# Designing a minibinder against a Clp R domain-containing protein

The target is a Clp R domain-containing protein from the PVC group.

Target sequence: MLGRFTERARKVIALTNEEVYRFNHSYIGTEHILLGLVKEGGGVAVKVLRNLRIDPEKVGTETEKLCQKEPEALPRTKRPYTPRAKKVIEFAVASARGLGHKYVGTEHLLLGLVQVDEGVAARVLARLGVTLDEVRKETLSLLGMDREGPEA

Starting binder sequence: SEEEEIEEIIEKVDELIEKIEDADSEEKKGLVKEIFSLLVDLLITDDGEYPEEMQNKLDKIYNYIIDVLKEAEGLSDEEAEEEMEKIAQ

A model of the two together, with the target as the first chain:
């Protein structure tokens, strides 16, 4: 199965869109996905960050420092993903499939974010010392201890 | 409309699948990459919410491009899934 966003990952996407609207941006960028991820706050991705000693709140504040609110509000219509943001989703899907998962969860979105090495999210994650190898290793460790895996 | 957008993506996927029959191994890798990108477009267009019939079609397409990769590269199932991850890069 190609995979579906889990219920919690869909909440991350909804929060991603809320960040886009909050900044009056005409696009969905990697920064908005990262903000949505840490603001959702309850999924496997955030647990991975905490276990690696990375404060999700600091990830959020560092990301917001690189975002500028545009002056003109836009209609609340669906925004296109930037090429980098789409690549995050592509990596998330591929990572889920490579792990044998039939779903795309918050942990796969995080794996996607760390694999895209350019853009706002990449700059924040690199500055805070978040590496693909550590995220992948911690994700496997956390999911291996949970035989049913995260439901959302 | 969102429905028209989905239909256009599916038509493009079907067109690319037809090209696989005459493609060499290198061309097959490029086609697989393009098809995968379009499948992701479907995922983000509808947030992964589709009727069961559409889900079955997308699963068949994904499994097909995995089989294409396996045959073109001489890979096992596990190796083909790993190769798909590399192709996304």
């Amino acid at each position: 199965m190609l995979g579906r966003f889990t219920e919690r990952a869909r909440k991350v996407i909804a929060l991603t869109n809320e960040e886009v609207y909050r900044f009056n941006h005409s696009y969905i960028g990697t920064e908005h996905i990262l903000l949505g991820l840490v603001k959702e706050g309850g999924g496997v991705a955030v647990k991975v960050l905490r276990n690696l000693r990375i404060d999700p709140e600091k990830v959020g504040t560092e990301t917001e420092k690189l975002c500028q609110k545009e002056p003109e509000a836009l209609p609340r219509t669906k925004r296109p993903y930037t090429p980098r943001a789409k690549k995050v989703i592509e990596f998330a899907v591929a990572s889920a499939r490579g792990l044998g998962h039939k779903y795309v969860g918050t942990e796969h979105l995080l794996l996607g974010l760390v694999q895209v090495d350019e853009g706002v999210a990449a700059r924040v994650l690199a500055r805070l010392g978040v590496t693909l190898d550590e995220v992948r290793k911690e994700t496997l460790s956390l999911l291996g201890m949970d035989r049913e895996g995260p439901e959302a | 409309s969102e429905e028209e957008e989905i239909e256009e993506i599916i038509e493009k996927v079907d067109e690319l699948i037809e090209k696989i029959e005459d493609a060499d191994s290198e061309e097959k890798k490029g086609l697989v990459k393009e098809i995968f990108s379009l499948l992701v477009d479907l995922l983000i267009t509808d947030d992964g919410e589709y009727p069961e019939e559409m889900q079955n079609k997308l699963d068949k397409i994904y499994n097909y491009i995995i089989d294409v990769l396996k045959e073109a590269e001489g890979l096992s199932d596990e190796e083909a899934e790993e190769e798909m991850e590399k192709i996304a890069q």

All structures here are computed rather than measured, so read every effect on binding as a prediction.

## I44Y and Q55E

Q: What happens with I44Y in binder helix 2 and Q55E in helix 3?

A: The predicted effect is neutral, so the starting design remains the template, the best design so far. Y44 gives up isoleucine's contact with target Y81, reaches target F5, V93 and V104, and hydrogen-bonds to the target's G3 backbone. E55 forms a salt bridge with target R4. Losses elsewhere, including binder E49's salt bridge to target R10, may offset these gains.

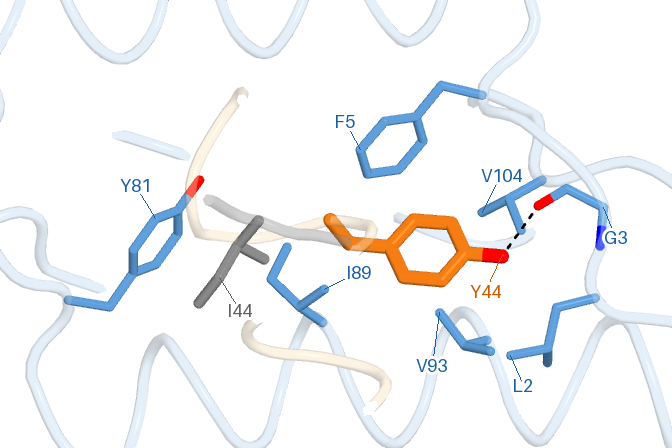
I44Y near target G3, F5, Y81 and I89, with the old side chain gray, the new one orange and target residues blue. The close-ups each come from a single predicted structure, whose polar contacts are dashed; only those that persist from model to model count as bonds in the text.

## I35V

Q: How does I35V in helix 2 fare?

A: It is level with the template by the score and is not kept. Neither side chain makes steady contact with the target, so removing a methyl group probably changes little.

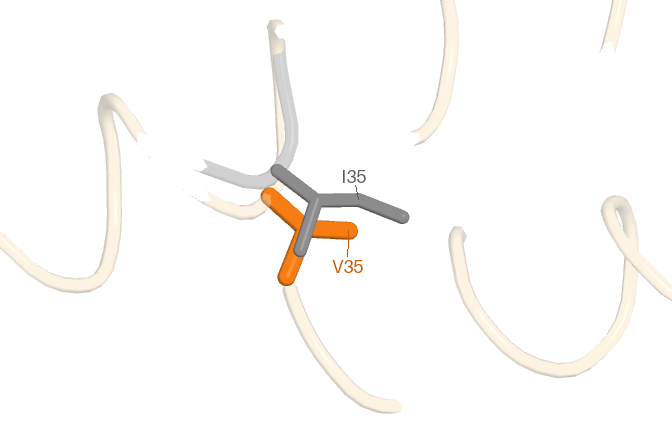
I35V, with no target residue close enough to be drawn.

## G48F

Q: What does G48F do in the loop after helix 2?

A: This mutation is computed to be favorable, and the candidate becomes the template. Glycine only grazes target R4 and F5, whereas the new ring rests against target F5, I13 and I89. Covering this hydrophobic patch probably outweighs the contacts that binder L43 and I44 lose there.

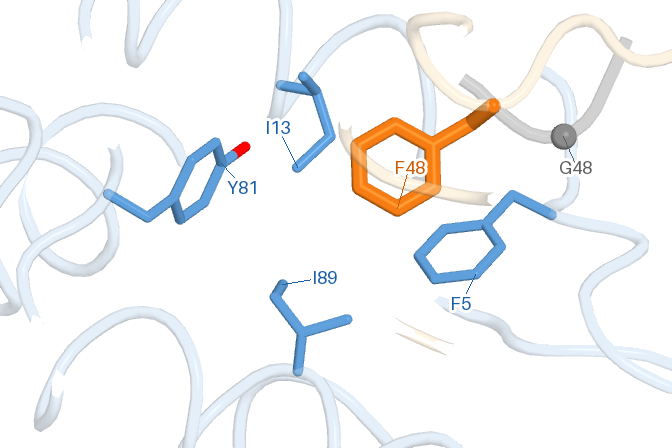
G48F with target F5, I13, Y81 and I89.

## L43N and D59Q

Q: What follows from L43N in helix 2 with D59Q in helix 3?

A: The candidate is far less likely to bind, by the model, and is dropped. L43 lies against target G3, while the polar N43 only brushes target L2. D59 contacts target M1 and L2 and hydrogen-bonds to the L2 backbone; the longer Q59 loses that bond and sits loosely. Both mutations seem to loosen the hold on the target's N-terminus, though their shares cannot be separated.

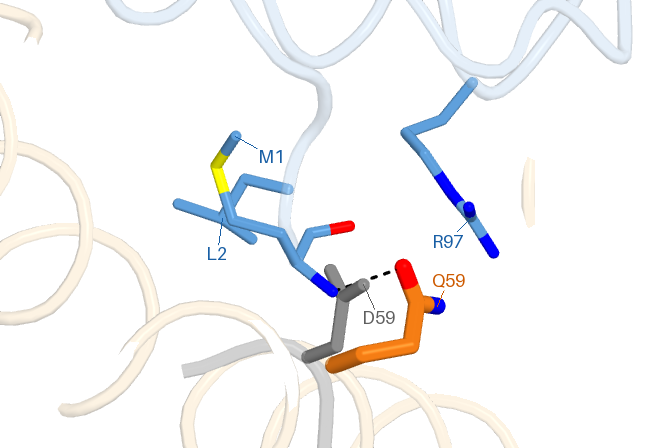
D59Q with target M1, L2 and R97.

## F36M and Y62F

Q: How do F36M in helix 2 and Y62F in helix 3 compare with the template?

A: The pair is inferior by the score, and the template stands. M36 keeps phenylalanine's contacts with target E90 and V93. F62 keeps target L2 and R97 and adds M1 and V93, although binder D59 loses its packing with target L2. Flexible methionine may fit less snugly than a ring, but the contacts do not clearly explain the decline.

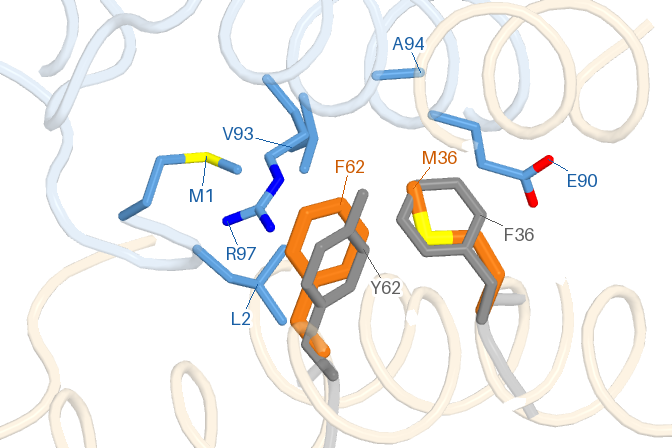
Y62F and F36M with target M1, L2, E90, V93 and R97.

## F36Y

Q: What is the effect of F36Y alone?

A: The predicted effect is negative, so F36 stays. Tyrosine still meets target E90 and V93 and adds hydrogen bonds to the target backbone at E90 and A94. Meanwhile, binder D59 loses its packing with target L2, and binder N63 its hydrogen bond to target R97. The hydroxyl may shift the fit in this template, so extra hydrogen bonds need not mean a net gain.

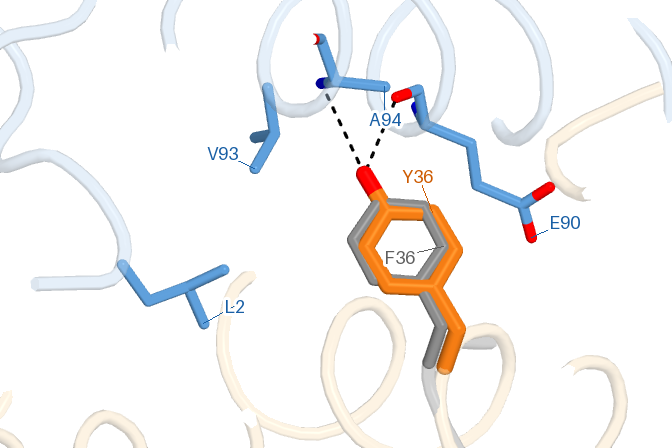
F36Y with target L2, E90, V93 and A94.

## Q89R

Q: Does Q89R at the binder's C-terminus matter?

A: The model finds binding about equally likely, and the template is unchanged. Both side chains lie against target F91, and arginine's charge finds no partner.

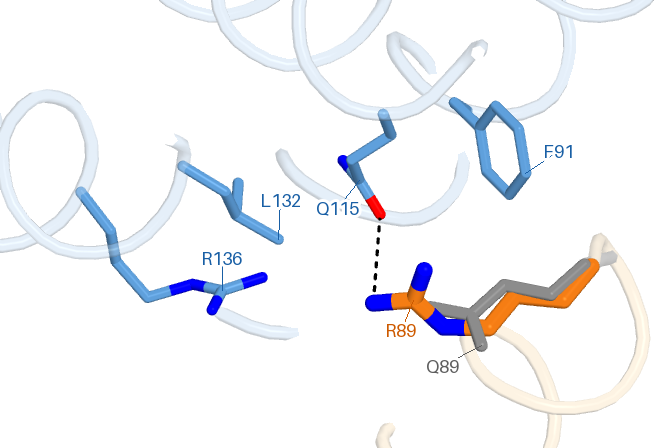
Q89R with target F91, Q115, L132 and R136.

## Q55F and A88L

Q: What comes of Q55F in helix 3 with A88L in helix 4?

A: This candidate is superior by the score and becomes the template, carrying G48F forward too. Q55 has only a glancing contact with target R4, while F55 spreads across target L2, G3 and R4. L88 keeps alanine's backbone hydrogen bond to target K87 and its contact with target F91, and also reaches target E90. Both plausibly bury more surface, though neither can be credited alone. Binder L39 and L43 lose contacts with the target's N-terminus.

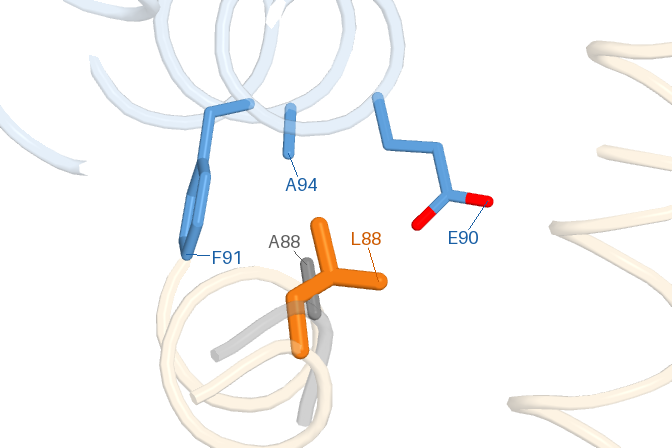
A88L with target E90, F91 and A94.

## Y62W

Q: How does Y62W in helix 3 perform?

A: It is computed to be neutral and is not adopted. Tryptophan meets target L2 and R97 just as tyrosine does, suggesting that either ring suits the leucine and the arginine's long side chain. Binder F36 and E85 pick up contacts without an overall gain.

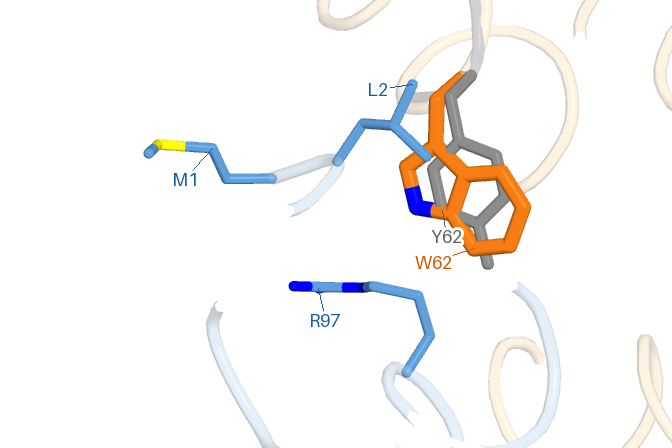
Y62W with target M1, L2 and R97.

## E2A and Y50N

Q: What happens with E2A in helix 1 and Y50N in the loop after helix 2?

A: The pair is computed to be unfavorable and is set aside. A2 loses the salt bridge to target K78, and N50 loses Y50's backbone hydrogen bond to target R4. Binder I44 and D47 also release target K78, and F48 loses target F5. Despite new bonds to target R97, this suggests a displaced binder loop, which cannot be pinned on either mutation.

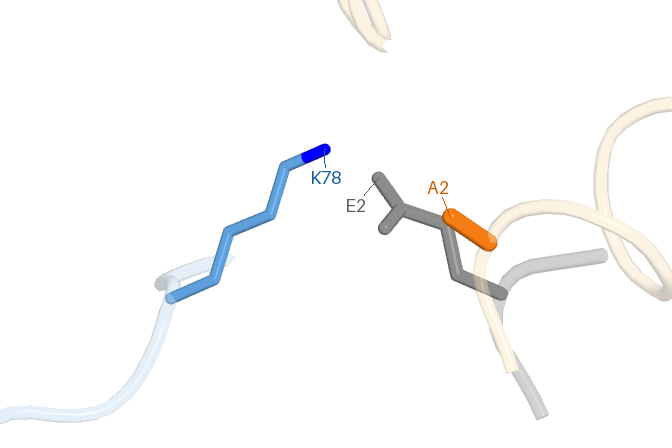
E2A with target K78.

## D47N and Y62W

Q: What if D47N, in the same loop, accompanies Y62W?

A: The candidate ties with the template by the score and does not replace it. Uncharged N47 loses the salt bridge to target K78 and only skims target I13, while W62 again meets target L2 and R97. Since Y62W alone is neutral, this salt bridge appears dispensable.

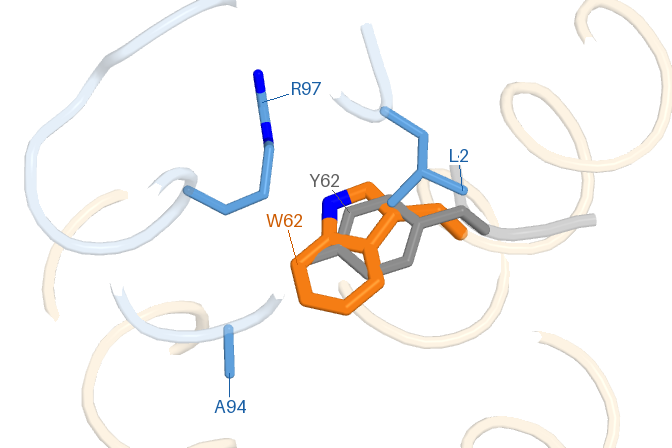
Y62W with target L2, A94 and R97.

## E49D and E82K

Q: How do the loop mutation E49D and E82K in helix 4 fare together?

A: Their predicted effect is negligible, and neither is kept. Either acid at 49 makes only faint contact with target R10. E82 has no steady partner, and K82 just reaches target G98. Both positions seem peripheral, and the loss of binder I44's backbone hydrogen bond to target K78 carries no evident cost.

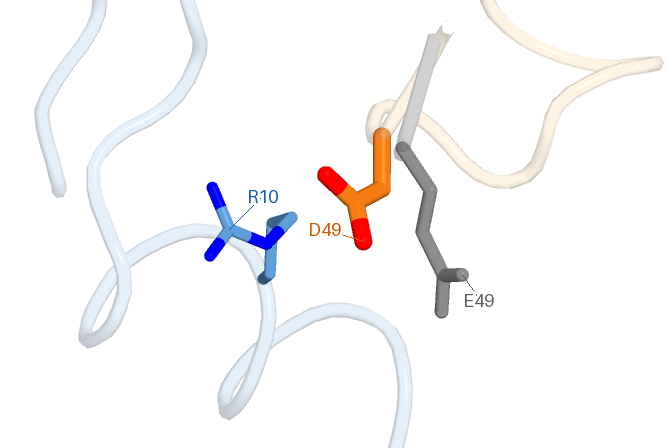
E49D with target R10.

## E52D

Q: What does E52D in helix 3 change?

A: Binding is about as likely as before, by the model, so E52 stays. The shorter aspartate turns a marginal contact with target R4 into a salt bridge. Such a pair may add little when water competes for both charges.

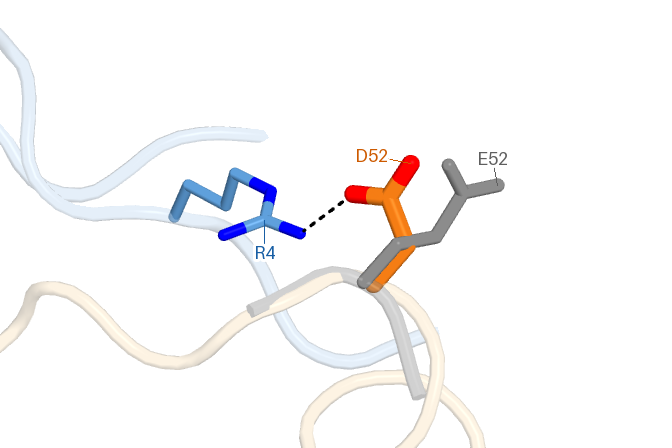
E52D with target R4.

## L88Y

Q: What is the result of L88Y in helix 4?

A: The candidate is less likely to bind, by the model, and L88 is retained. Tyrosine still contacts target E90 and F91, but the backbone hydrogen bond to target K87 disappears. Binder Q89 also leaves target F91 and hydrogen-bonds to target Q115. The bulky ring probably pushes the end of the helix out of place.

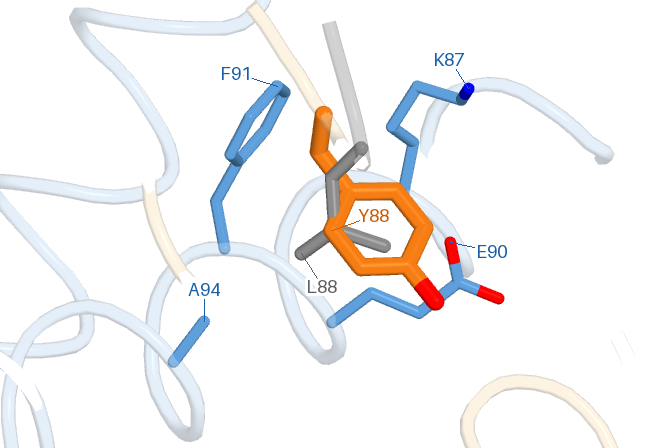
L88Y with target K87, E90, F91 and A94.

## F36Y and D59N

Q: How does F36Y fare on the current template, paired with D59N?

A: The pair is computed to be neutral and is not carried forward. Y36 again hydrogen-bonds to the target backbone at E90 and A94. N59 preserves aspartate's contacts with target M1 and L2, including the backbone hydrogen bond, so length may matter more than charge here. The earlier penalty for F36Y is not apparent, but both the template and the accompanying mutation differ.

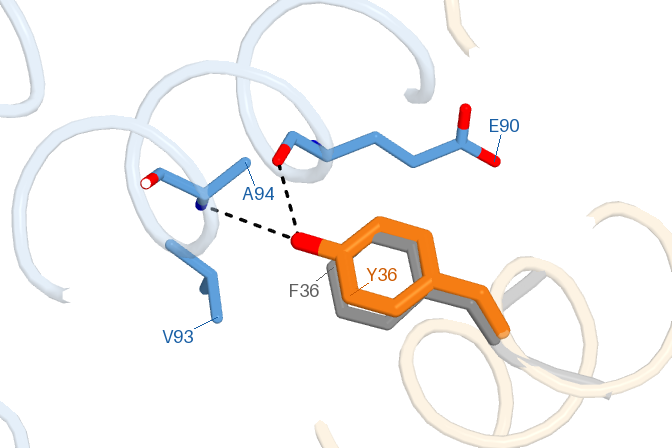
F36Y with target E90, V93 and A94.

## L88V

Q: What is the result of L88V in helix 4?

A: By the score it is comparable to the template, which stays. Valine keeps the contacts with target E90 and F91 and the backbone hydrogen bond to target K87. A smaller aliphatic side chain apparently fits where tyrosine fits less well.

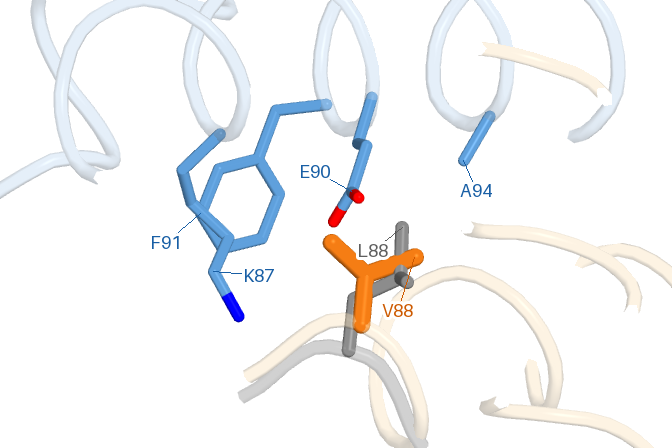
L88V with target K87, E90, F91 and A94.

## E2F and E85Q

Q: What follows from E2F in helix 1 with E85Q in helix 4?

A: The predicted effect is about nil, and the template holds. F2 loses the salt bridge to target K78. Q85 still touches target A94 but loses the hydrogen bond to target S95 and the salt bridge to target R136. Binder F55 leaves target L2, while binder L39, L43 and E52 gain contacts at the target's N-terminus. Either the lost bonds matter little or these gains compensate.

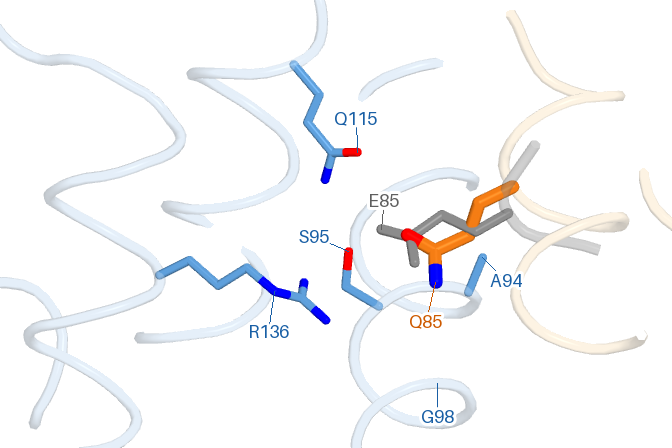
E85Q with target A94, S95, Q115 and R136.

## The best design and what the target wants

The best design carries G48F, Q55F and A88L. It is far superior to the start by the score, and its interface is predicted with confidence.

Final binder sequence: SEEEEIEEIIEKVDELIEKIEDADSEEKKGLVKEIFSLLVDLLITDDFEYPEEMFNKLDKIYNYIIDVLKEAEGLSDEEAEEEMEKILQ

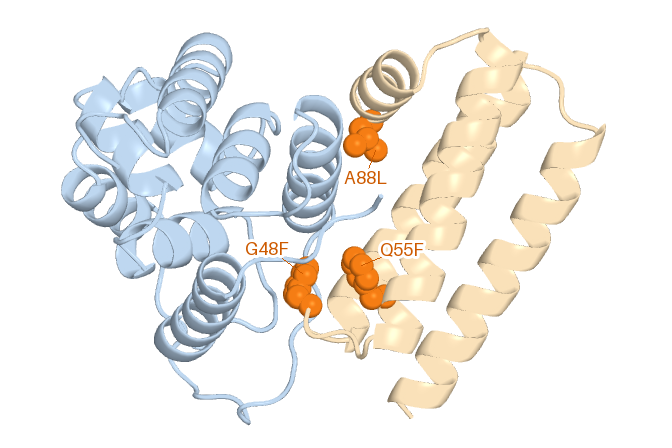
The final complex, with the target pale blue, the binder pale orange and the side chains that differ from the start as orange spheres.

The predictions favor well-fitted hydrophobic side chains. The clearest case is binder F48 against target F5, I13 and I89. As a pair, they also favor F55 over the target's N-terminus and L88 beside target E90 and F91, with valine an acceptable alternative at 88.

Around these, the predictions favor keeping phenylalanine at binder position 36 against target E90 and V93, and tyrosine or tryptophan at 62 against target L2 and R97. Position 59 appears to suit aspartate or asparagine, short enough to hydrogen-bond to the target's L2 backbone. Binder S37, V40 and D41 engage target K86, and binder E81 pairs with target R97, but no candidate tests them.

The models disfavor tyrosine at 88 and the combinations F36M with Y62F, E2A with Y50N and, most strongly, L43N with D59Q. Tyrosine at 36 shows no benefit and can be unfavorable. Candidates that add a salt bridge to target R4 bring no predicted gain, and several that lose one elsewhere hold level, so the predictions favor covering hydrophobic surface over adding charge pairs.